Client: What is the starting design, and how does it sit on its target?

Consultant: It is an antibody Fv against an HPr family phosphocarrier protein from Planctomycetota. Every structure and binding outcome here comes from computation, not experiment.

Client: These are the sequences, numbered sequentially along each chain.

Target: MWAGEGTLDEPVCQTTVQIRSQNGLHLRPAMQFVDLANQYDCEITIGNEKRRGDAKSIMHVIGLAAAAGTRLEITAKGPRAEEAVEVLRAFMERQTFDEEPSEDKK

Starting design: VH: QVQLQESGPGLVKPSETLSLTCTVSGYSINSFDYLGWIRQPPGKGLEWIGSIVVGVIAFYNPSLKTRVTISVDTSKNQFSLKLSSVTAADTAVYYCARAMLVQGPNGGRRPSAFAIWGQGTMVTVSS VL: QSALTQPPSASGSPGQSVTISCTGTSSDVRYLNYVSWYQQHPGKAPKLMIYEVSKRASGVPDRFSGSKSGNTASLTVSGLQAEDEADYYCSSPASGGRLVFGGGTKLTVL

Predicted starting complex, target first:
Amino acid sequence: MWAGEGTLDEPVCQTTVQIRSQNGLHLRPAMQFVDLANQYDCEITIGNEKRRGDAKSIMHVIGLAAAAGTRLEITAKGPRAEEAVEVLRAFMERQTFDEEPSEDKK
Amino acid sequence: QVQLQESGPGLVKPSETLSLTCTVSGYSINSFDYLGWIRQPPGKGLEWIGSIVVGVIAFYNPSLKTRVTISVDTSKNQFSLKLSSVTAADTAVYYCARAMLVQGPNGGRRPSAFAIWGQGTMVTVSS
Amino acid sequence: QSALTQPPSASGSPGQSVTISCTGTSSDVRYLNYVSWYQQHPGKAPKLMIYEVSKRASGVPDRFSGSKSGNTASLTVSGLQAEDEADYYCSSPASGGRLVFGGGTKLTVL
């Protein structure tokens, strides 16, 4: 059994996002966010000074109660943390969460 | 049963835009699928062009980033590659591919390596 | 991540074992936990053989195995057969969401 090598030298990546969807981060987009976060092996937290939680826990994410305009910090540590942060930031800054994702460009 | 098939012109003139489409069958393209384009110049190795997390973001090979775009059309179940300002160095077999889904540590499904590939299409850049 | 370095060729006789290396830089060590290996016969698309260091893709015989030590991943083909003659590529994620392929190794069965 191989133990991970990420304990001391793992990259820590962080970004700040602002909720842009007028309906905020309600259950459906929160479930999509959690599903996307679970695609990465790294540790991921999300929140602000008021609340912070495990980005991979639906209960923690819906507990943020983030309305439009809310600023949140996403922090990832471990394998592929930079990629994880970029993917999650792009999702969280969509204008609407409830539409099918549009085709992406650079 | 899932199949990917590349299509597009086999001959492109220098300075023009190379445009390819990958048609997916046996499966509907879903949000968060990981889809990629890889090329191989004749007699040479594989080169990753870019990948897209459907509905979220695309990542590109830095050597190509200013010239490349990957897009998805879910209504046609297709994804596409455009490579602008081509030269003879862009002559290659072009492959589309889809990452396999594996079980992650929390029971979720995540993309891993490219398990499903198209058969490839040769694109020659020549005047 | 810059390059994944593979030997350009490898060979073995039927029934023997051959190991193909894939070496990254020291900054690549954690990304090699996600290394994959592809087999490519002439004129054909690559076929996934191994993913995440040592996991075999569906339908791949167990004489194909993968391992990793430090910044070097290895593909071992035991019980070498004529149909194993092909090009083999390693691949790994890299910083910035990039994906890198090694230069490839031509495996010859003698």
């Amino acid at each position: 059994m191989w133990a991970g090598e990420g304990t001391l030298d793992e990259p820590v990546c962080q970004t700040t996002v602002q909720i842009r969807s007028q309906n905020g981060l309600h259950l459906r987009p929160a479930m999509q966010f959690v599903d996307l976060a679970n695609q990465y092996d790294c540790e991921i937290t999300i929140g602000n000074e008021k609340r912070r939680g495990d980005a991979k826990s639906i209960m923690h994410v819906i507990g943020l109660a983030a309305a439009a305009g809310t600023r949140l910090e996403i922090t990832a540590k471990g394998p592929r943390a930079e990629e994880a942060v970029e993917v999650l930031r792009a999702f969280m800054e969509r204008q609407t969460f409830d539409e099918e994702p549009s085709e992406d460009k650079k | 049963q899932v199949q990917l098939q590349e299509s597009g012109p086999g001959l492109v003139k220098p300075s023009e835009t190379l445009s390819l489409t990958c048609t997916v069958s046996g499966y509907s393209i879903n949000s968060f699928d990981y889809l990629g384009w890889i090329r191989q110049p004749p007699g040479k190795g594989l080169e990753w062009i870019g990948s897209i997390v459907v509905g979220v973001i695309a990542f590109y090979n830095p050597s190509l980033k200013t010239r490349v775009t990957i897009s998805v059309d879910t209504s046609k179940n297709q994804f596409s590659l455009k490579l602008s300002s081509v030269t003879a160095a862009d002559t290659a077999v072009y492959y589309c591919a889809r990452a396999m889904l594996v079980q992650g540590p929390n029971g979720g499904r995540r993309p891993s390596a490219f398990a499903i590939w198209g058969q490839g299409t040769m694109v020659t850049v020549s005047s | 991540q810059s390059a994944l370095t593979q030997p350009p060729s490898a060979s073995g006789s039927p029934g023997q074992s051959v190991t193909i290396s894939c070496t990254g830089t020291s900054s690549d060590v954690r990304y090699l936990n996600y290394v994959s290996w592809y087999q490519q016969h002439p004129g054909k698309a690559p076929k996934l053989m191994i993913y995440e260091v040592s996991k075999r893709a569906s339908g791949v015989p167990d004489r194909f195995s993968g391992s990793k030590s430090g910044n070097t991943a290895s593909l071992t083909v035991s019980g070498l057969q004529a149909e194993d003659e092909a090009d083999y590529y390693c691949s790994s994620p890299a910083s910035g969401g990039r994906l890198v392929f090694g230069g490839g190794t031509k495996l010859t069965v003698l």

Consultant: I mark binder residues as heavy or light; unmarked residues are the target's. Heavy F32, heavy V56 and heavy I57 cover a largely hydrophobic helical patch formed by L36, V87, A90 and F91, with heavy F59 alongside. CDR-H3 meets N38, Q39 and D41, while the light chain reaches D9, E10, D41, P79, R80 and E82.

Client: What does the first step, heavy R110→H, do? That CDR-H3 arginine lies against Q39 and forms a salt bridge with D41.

Consultant: It scores below the starting design. No reliable pose emerges, so new contacts are unknown. Histidine is shorter and mostly neutral, and may not reach as well across this polar surface.

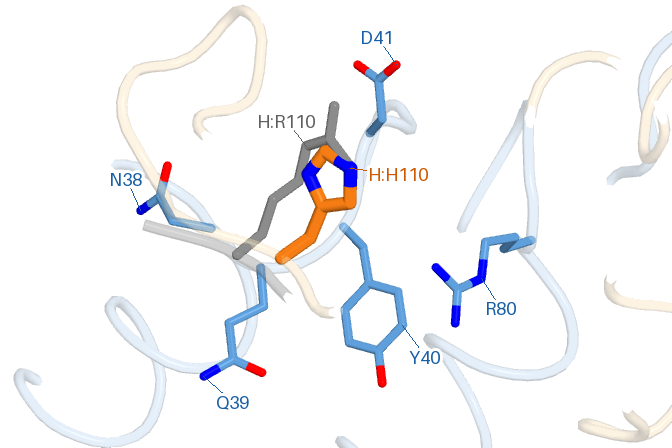
Heavy R110→H near Q39, D41 and R80, with the old side chain gray, the new one orange and target residues blue. In every panel, a dashed line is a polar contact in that particular model; the text goes by what most predictions agree on, which may be fewer bonds.

Client: And heavy R110→I, replacing the same arginine beside Q39 and D41?

Consultant: That is predicted to destabilize the complex, again with uncertain placement. A short, branched hydrocarbon probably offers too little reach for these polar neighbors. The starting design stays.

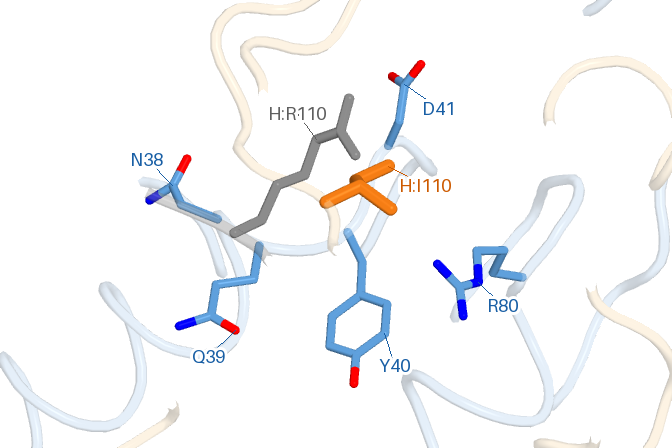
Heavy R110→I with target Q39, D41 and R80.

Client: Light R30 in CDR-L1 hydrogen-bonds to the D9 backbone, and both touches and salt-bridges E10. What about light R30→V?

Consultant: It scores above the start and becomes the best design so far. Valine makes no lasting target contact, and the pose shifts. Releasing the tether near the target's N-terminus may let the rest settle better, so a modelled salt bridge is not automatically worth keeping.

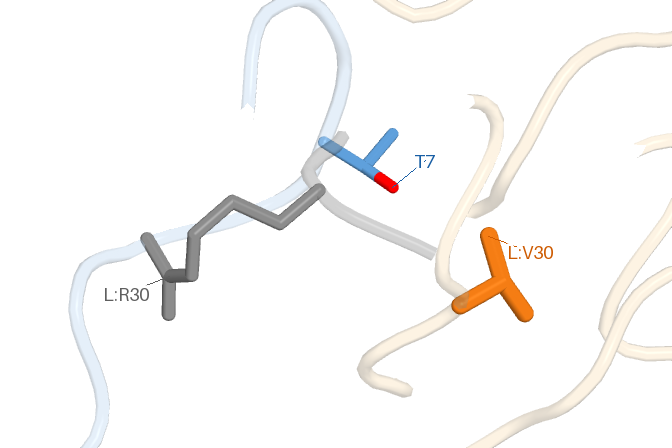
Light R30→V near target T7, with the old binder overlaid on the new pose.

Client: What happens with heavy F59→G? The CDR-H2 ring rests on E83, E86 and V87.

Consultant: It is predicted to destabilize the complex severely, and the binder has no dependable placement. Glycine removes the whole side chain, likely uncovering V87 and the hydrocarbon stretches of both glutamates.

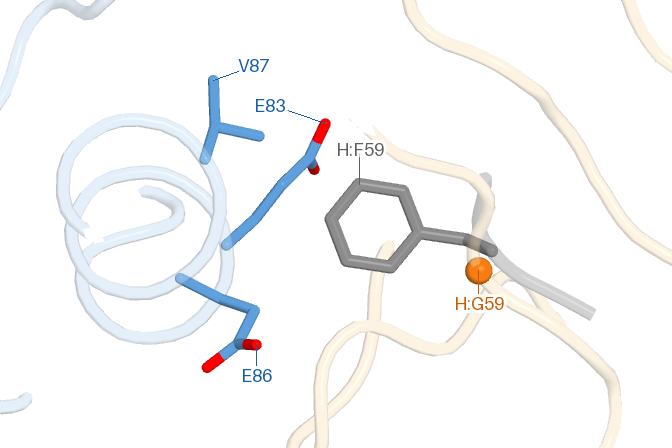
Heavy F59→G beside target E83, E86 and V87.

Client: Heavy I52, also in CDR-H2, has no persistent target contact. How does heavy I52→A fare?

Consultant: It scores about level with the best design so far and is not kept. Alanine makes no regular contact either, although the pose moves and heavy P105 comes against D41. The larger side chain seems dispensable for predicted binding.

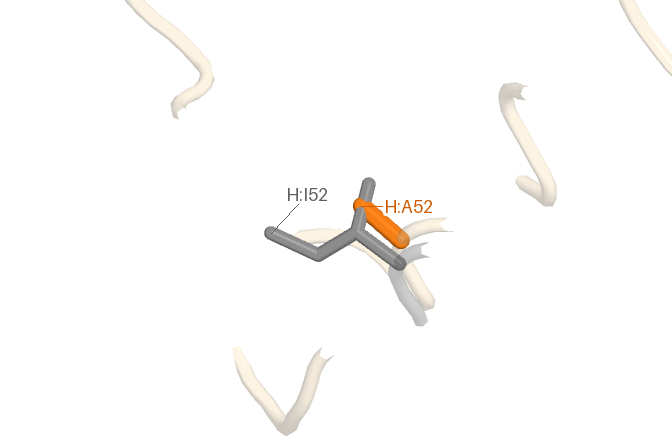
Heavy I52→A, with no target residue near enough to draw.

Client: What about heavy F59→V, exchanging the ring on E83, E86 and V87 for a smaller hydrophobic group?

Consultant: This scores far below the best design so far, with no trustworthy pose. Together with glycine, it suggests that hydrophobicity alone is insufficient: spanning this stretch of helix probably takes a broad side chain.

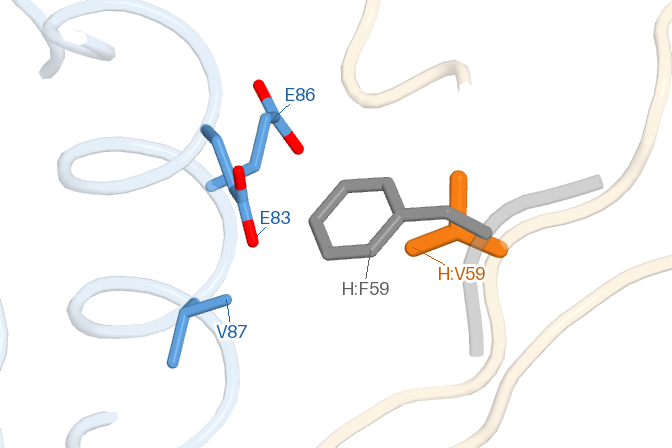
Heavy F59→V beside target E83, E86 and V87.

Client: Heavy N106 in CDR-H3 hydrogen-bonds to N38. What does heavy N106→Y give?

Consultant: The predicted destabilization is large, and the docking is unresolved. Two small amides can pair closely, whereas a bulky ring may break that pairing or disturb the loop.

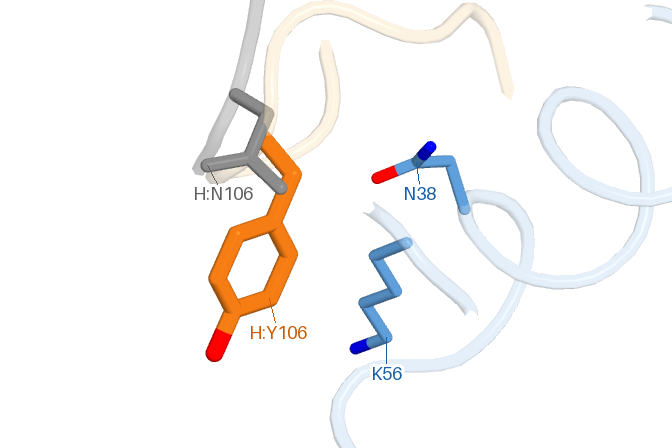
Heavy N106→Y with target N38 and K56.

Client: And light N33→D? That CDR-L1 asparagine only grazes E5.

Consultant: It is predicted to stabilize the complex and is carried forward. The aspartate has no sustained target contact, while heavy N106 now nestles against N38. The benefit may be indirect, since the local contacts do not explain it.

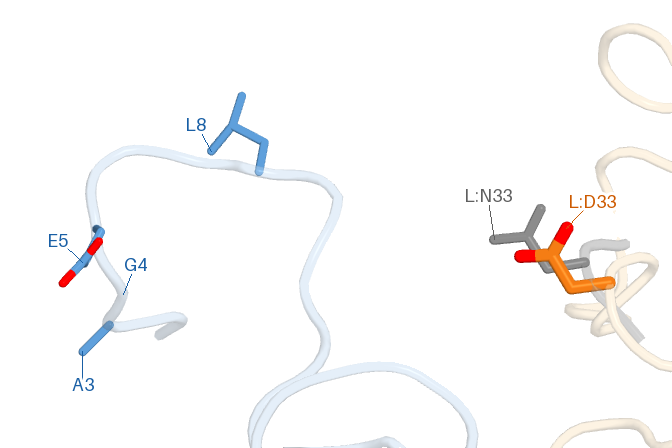
Light N33→D near target A3, G4, E5 and L8.

Client: Heavy Y34 in CDR-H1 makes no consistent contact with the target. What comes of heavy Y34→R?

Consultant: It scores above the best design so far and takes its place. The arginine forms a salt bridge with E83, and heavy F59 regains its packing on that glutamate. The new charge also lies near the positive R80, but the pairing with E83 apparently outweighs any repulsion.

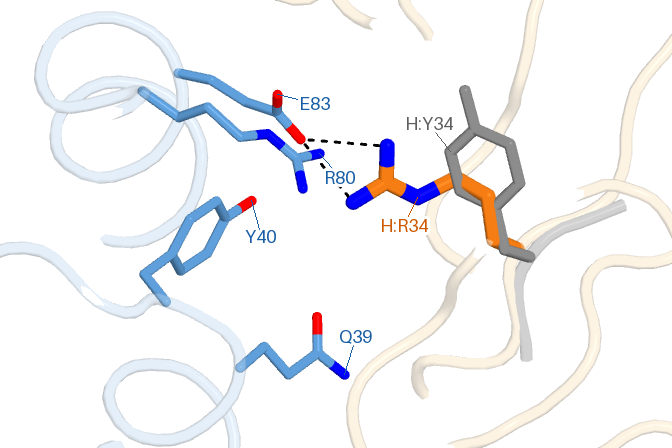
Heavy Y34→R among target Q39, Y40, R80 and E83.

Client: Heavy I57 in CDR-H2 sits against V87 and A90. How about heavy I57→T?

Consultant: Predicted stability is essentially unchanged, so isoleucine stays. Threonine keeps A90 but loses V87, and heavy R34 gains a hydrogen bond to Y40. A small, neutral, branched residue seems adequate at this edge of the patch.

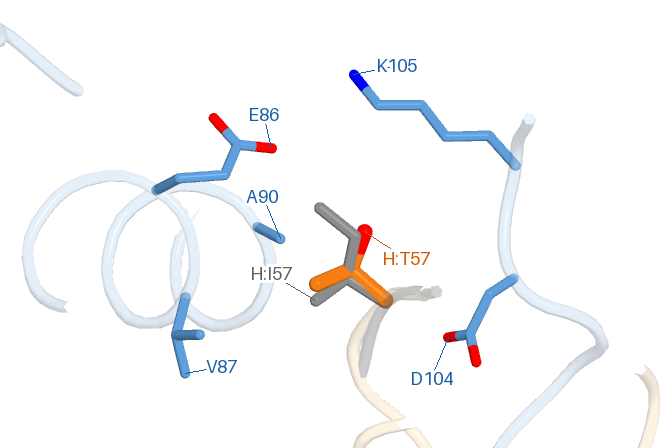
Heavy I57→T near target E86, V87 and A90.

Client: And heavy I57→E, putting a charge where isoleucine meets V87 and A90?

Consultant: That scores below the best design so far. Glutamate touches A90 and salt-bridges R89, but also approaches the negative E86. Heavy R34 hydrogen-bonds to Y40, and heavy F59 loses E83. Since threonine gives up V87 without a net penalty, charge repulsion and the disturbed ring are likelier causes.

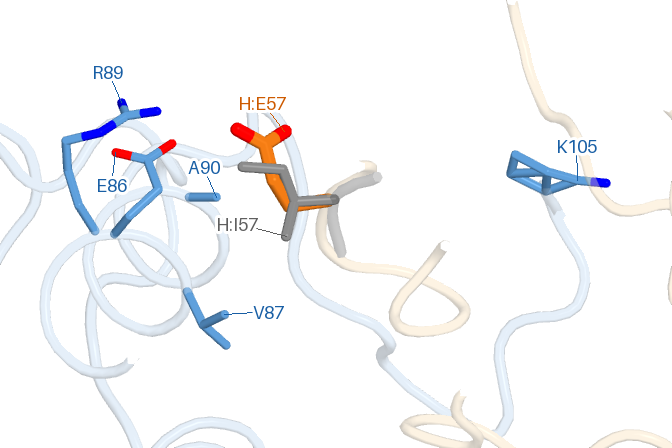
Heavy I57→E near target E86, V87, R89 and A90.

Client: What does heavy S31→D do, at a CDR-H1 serine with no regular target partner?

Consultant: It scores about the same and is not adopted. Aspartate just brushes Q32, P101 and S102, while heavy P105 leans on N38. Such glancing contacts probably add little.

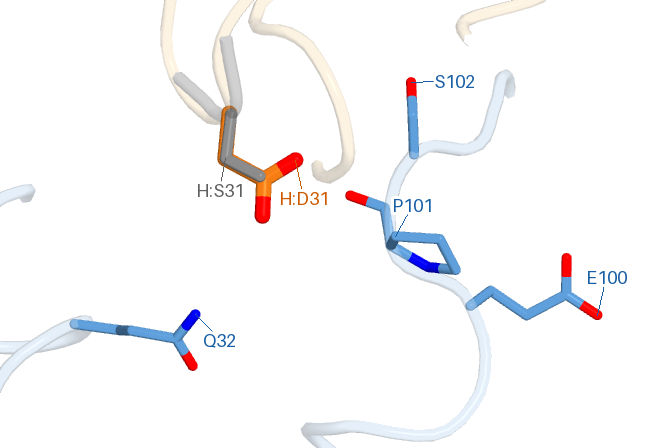
Heavy S31→D with target Q32, E100, P101 and S102.

Client: Heavy Y60 in CDR-H2 has no stable hold on the target. What about heavy Y60→F?

Consultant: The complex is predicted to be about as stable, so tyrosine remains. Phenylalanine does not engage the target either. Elsewhere, heavy R34 hydrogen-bonds to Y40 and light Y34 presses against D41. The lost hydroxyl appears unimportant.

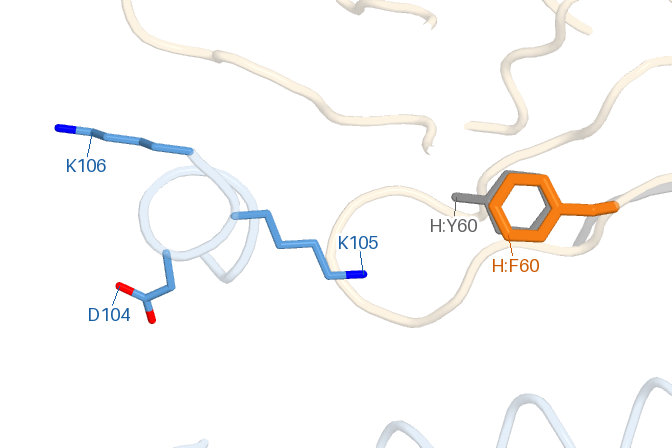
Heavy Y60→F near target D104, K105 and K106.

Client: And heavy Y60→H, a smaller, polar ring for that unengaged tyrosine?

Consultant: It scores level too and is set aside. Histidine finds no lasting partner, though heavy R34 hydrogen-bonds to Y40 and the heavy G55 backbone to R94. Extra modelled hydrogen bonds evidently need not improve predicted binding.

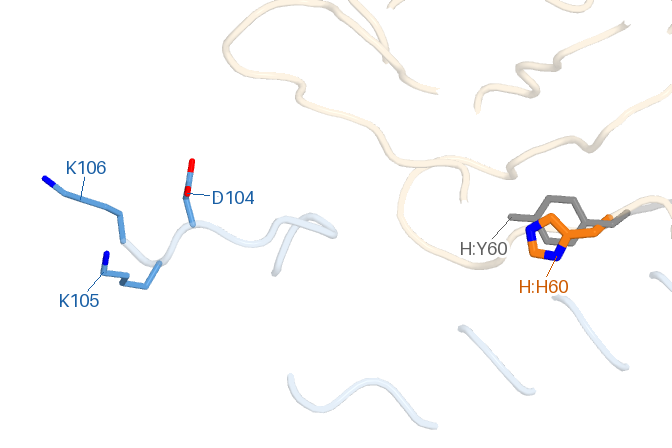
Heavy Y60→H near target D104, K105 and K106.

Client: In the best design so far, heavy R110 lies against Q39 without its original salt bridge. What happens with heavy R110→Y?

Consultant: Predicted stability barely differs, and arginine is retained. The pose shifts: tyrosine packs against R80, and its backbone hydrogen-bonds to R80 and the Q39 backbone. Heavy R34 moves away from R80 and hydrogen-bonds to Q39 and Y40, while heavy L101 meets Q39. However, heavy F59 loses E83 and heavy N106 loses its hydrogen bond to N38, so gains and losses plausibly cancel. Tyrosine may supply reach that histidine and isoleucine lack, though those substitutions were made in a different background.

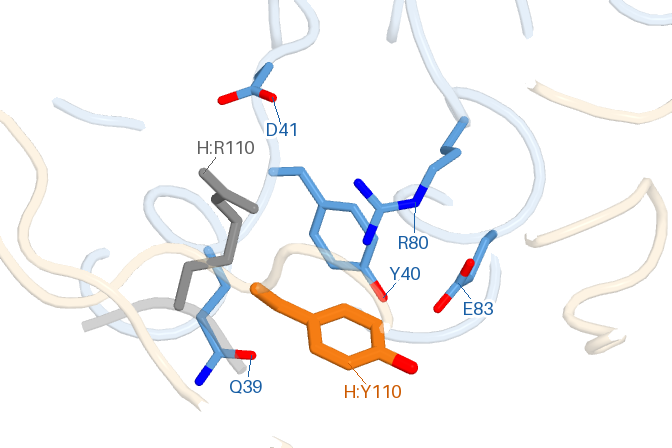
Heavy R110→Y among target Q39, Y40, D41 and R80.

Client: What about heavy Y60→A, removing the ring that has no steady partner?

Consultant: It scores on a par with the best design so far and is not kept. Alanine also stays clear of the target, and heavy F59 slips off E83. All three replacements suggest this side chain contributes little to the interface.

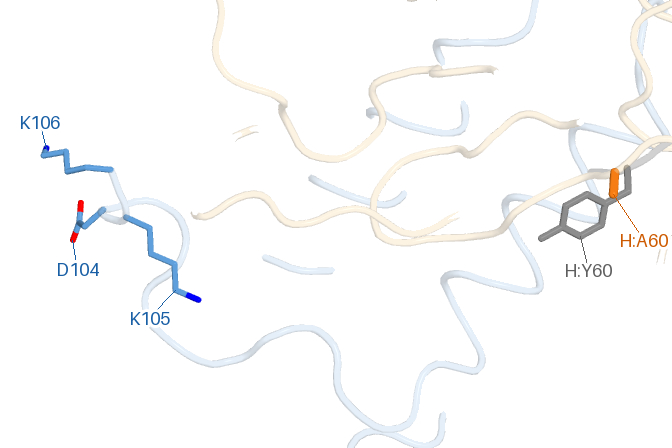
Heavy Y60→A near target D104, K105 and K106.

Client: Which design comes out best overall?

Consultant: The one carrying light R30→V/light N33→D/heavy Y34→R. It scores far above the start, and its interface is predicted with confidence.

Final design: VH: QVQLQESGPGLVKPSETLSLTCTVSGYSINSFDRLGWIRQPPGKGLEWIGSIVVGVIAFYNPSLKTRVTISVDTSKNQFSLKLSSVTAADTAVYYCARAMLVQGPNGGRRPSAFAIWGQGTMVTVSS VL: QSALTQPPSASGSPGQSVTISCTGTSSDVVYLDYVSWYQQHPGKAPKLMIYEVSKRASGVPDRFSGSKSGNTASLTVSGLQAEDEADYYCSSPASGGRLVFGGGTKLTVL

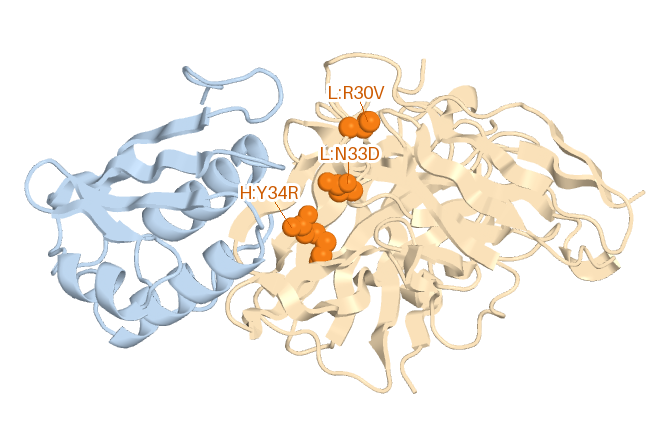
The whole final complex, with the target pale blue, the binder pale orange and side chains that differ from the start as orange spheres.

Client: So what does this target want from a binder?

Consultant: The predictions favor hydrophobic cover over L36, V87, A90 and F91, supplied by heavy F32, heavy V56 and heavy I57, with a broad ring at heavy 59 spanning E83, E86 and V87. They favor arginine at heavy 34 to pair with E83, a small amide at heavy 106 facing N38, and a long or large side chain at heavy 110 beside Q39.

Light Y31, light Y34 and light P93 surround R80, while light Y34 hydrogen-bonds to D41 and the light G96 backbone to E82. These positions, like heavy 32 and heavy 56, are never varied, so their importance is inferred from contacts alone. Valine at light 30 and aspartate at light 33 are favored without steadily touching the target, and heavy 31, heavy 52 and heavy 60 tolerate the substitutions tried.

The predictions argue against shrinking heavy F59, putting a bulky ring at heavy 106, using histidine or isoleucine at heavy 110, placing a negative charge at heavy 57 beside E86, or keeping the light R30 tether to D9 and E10.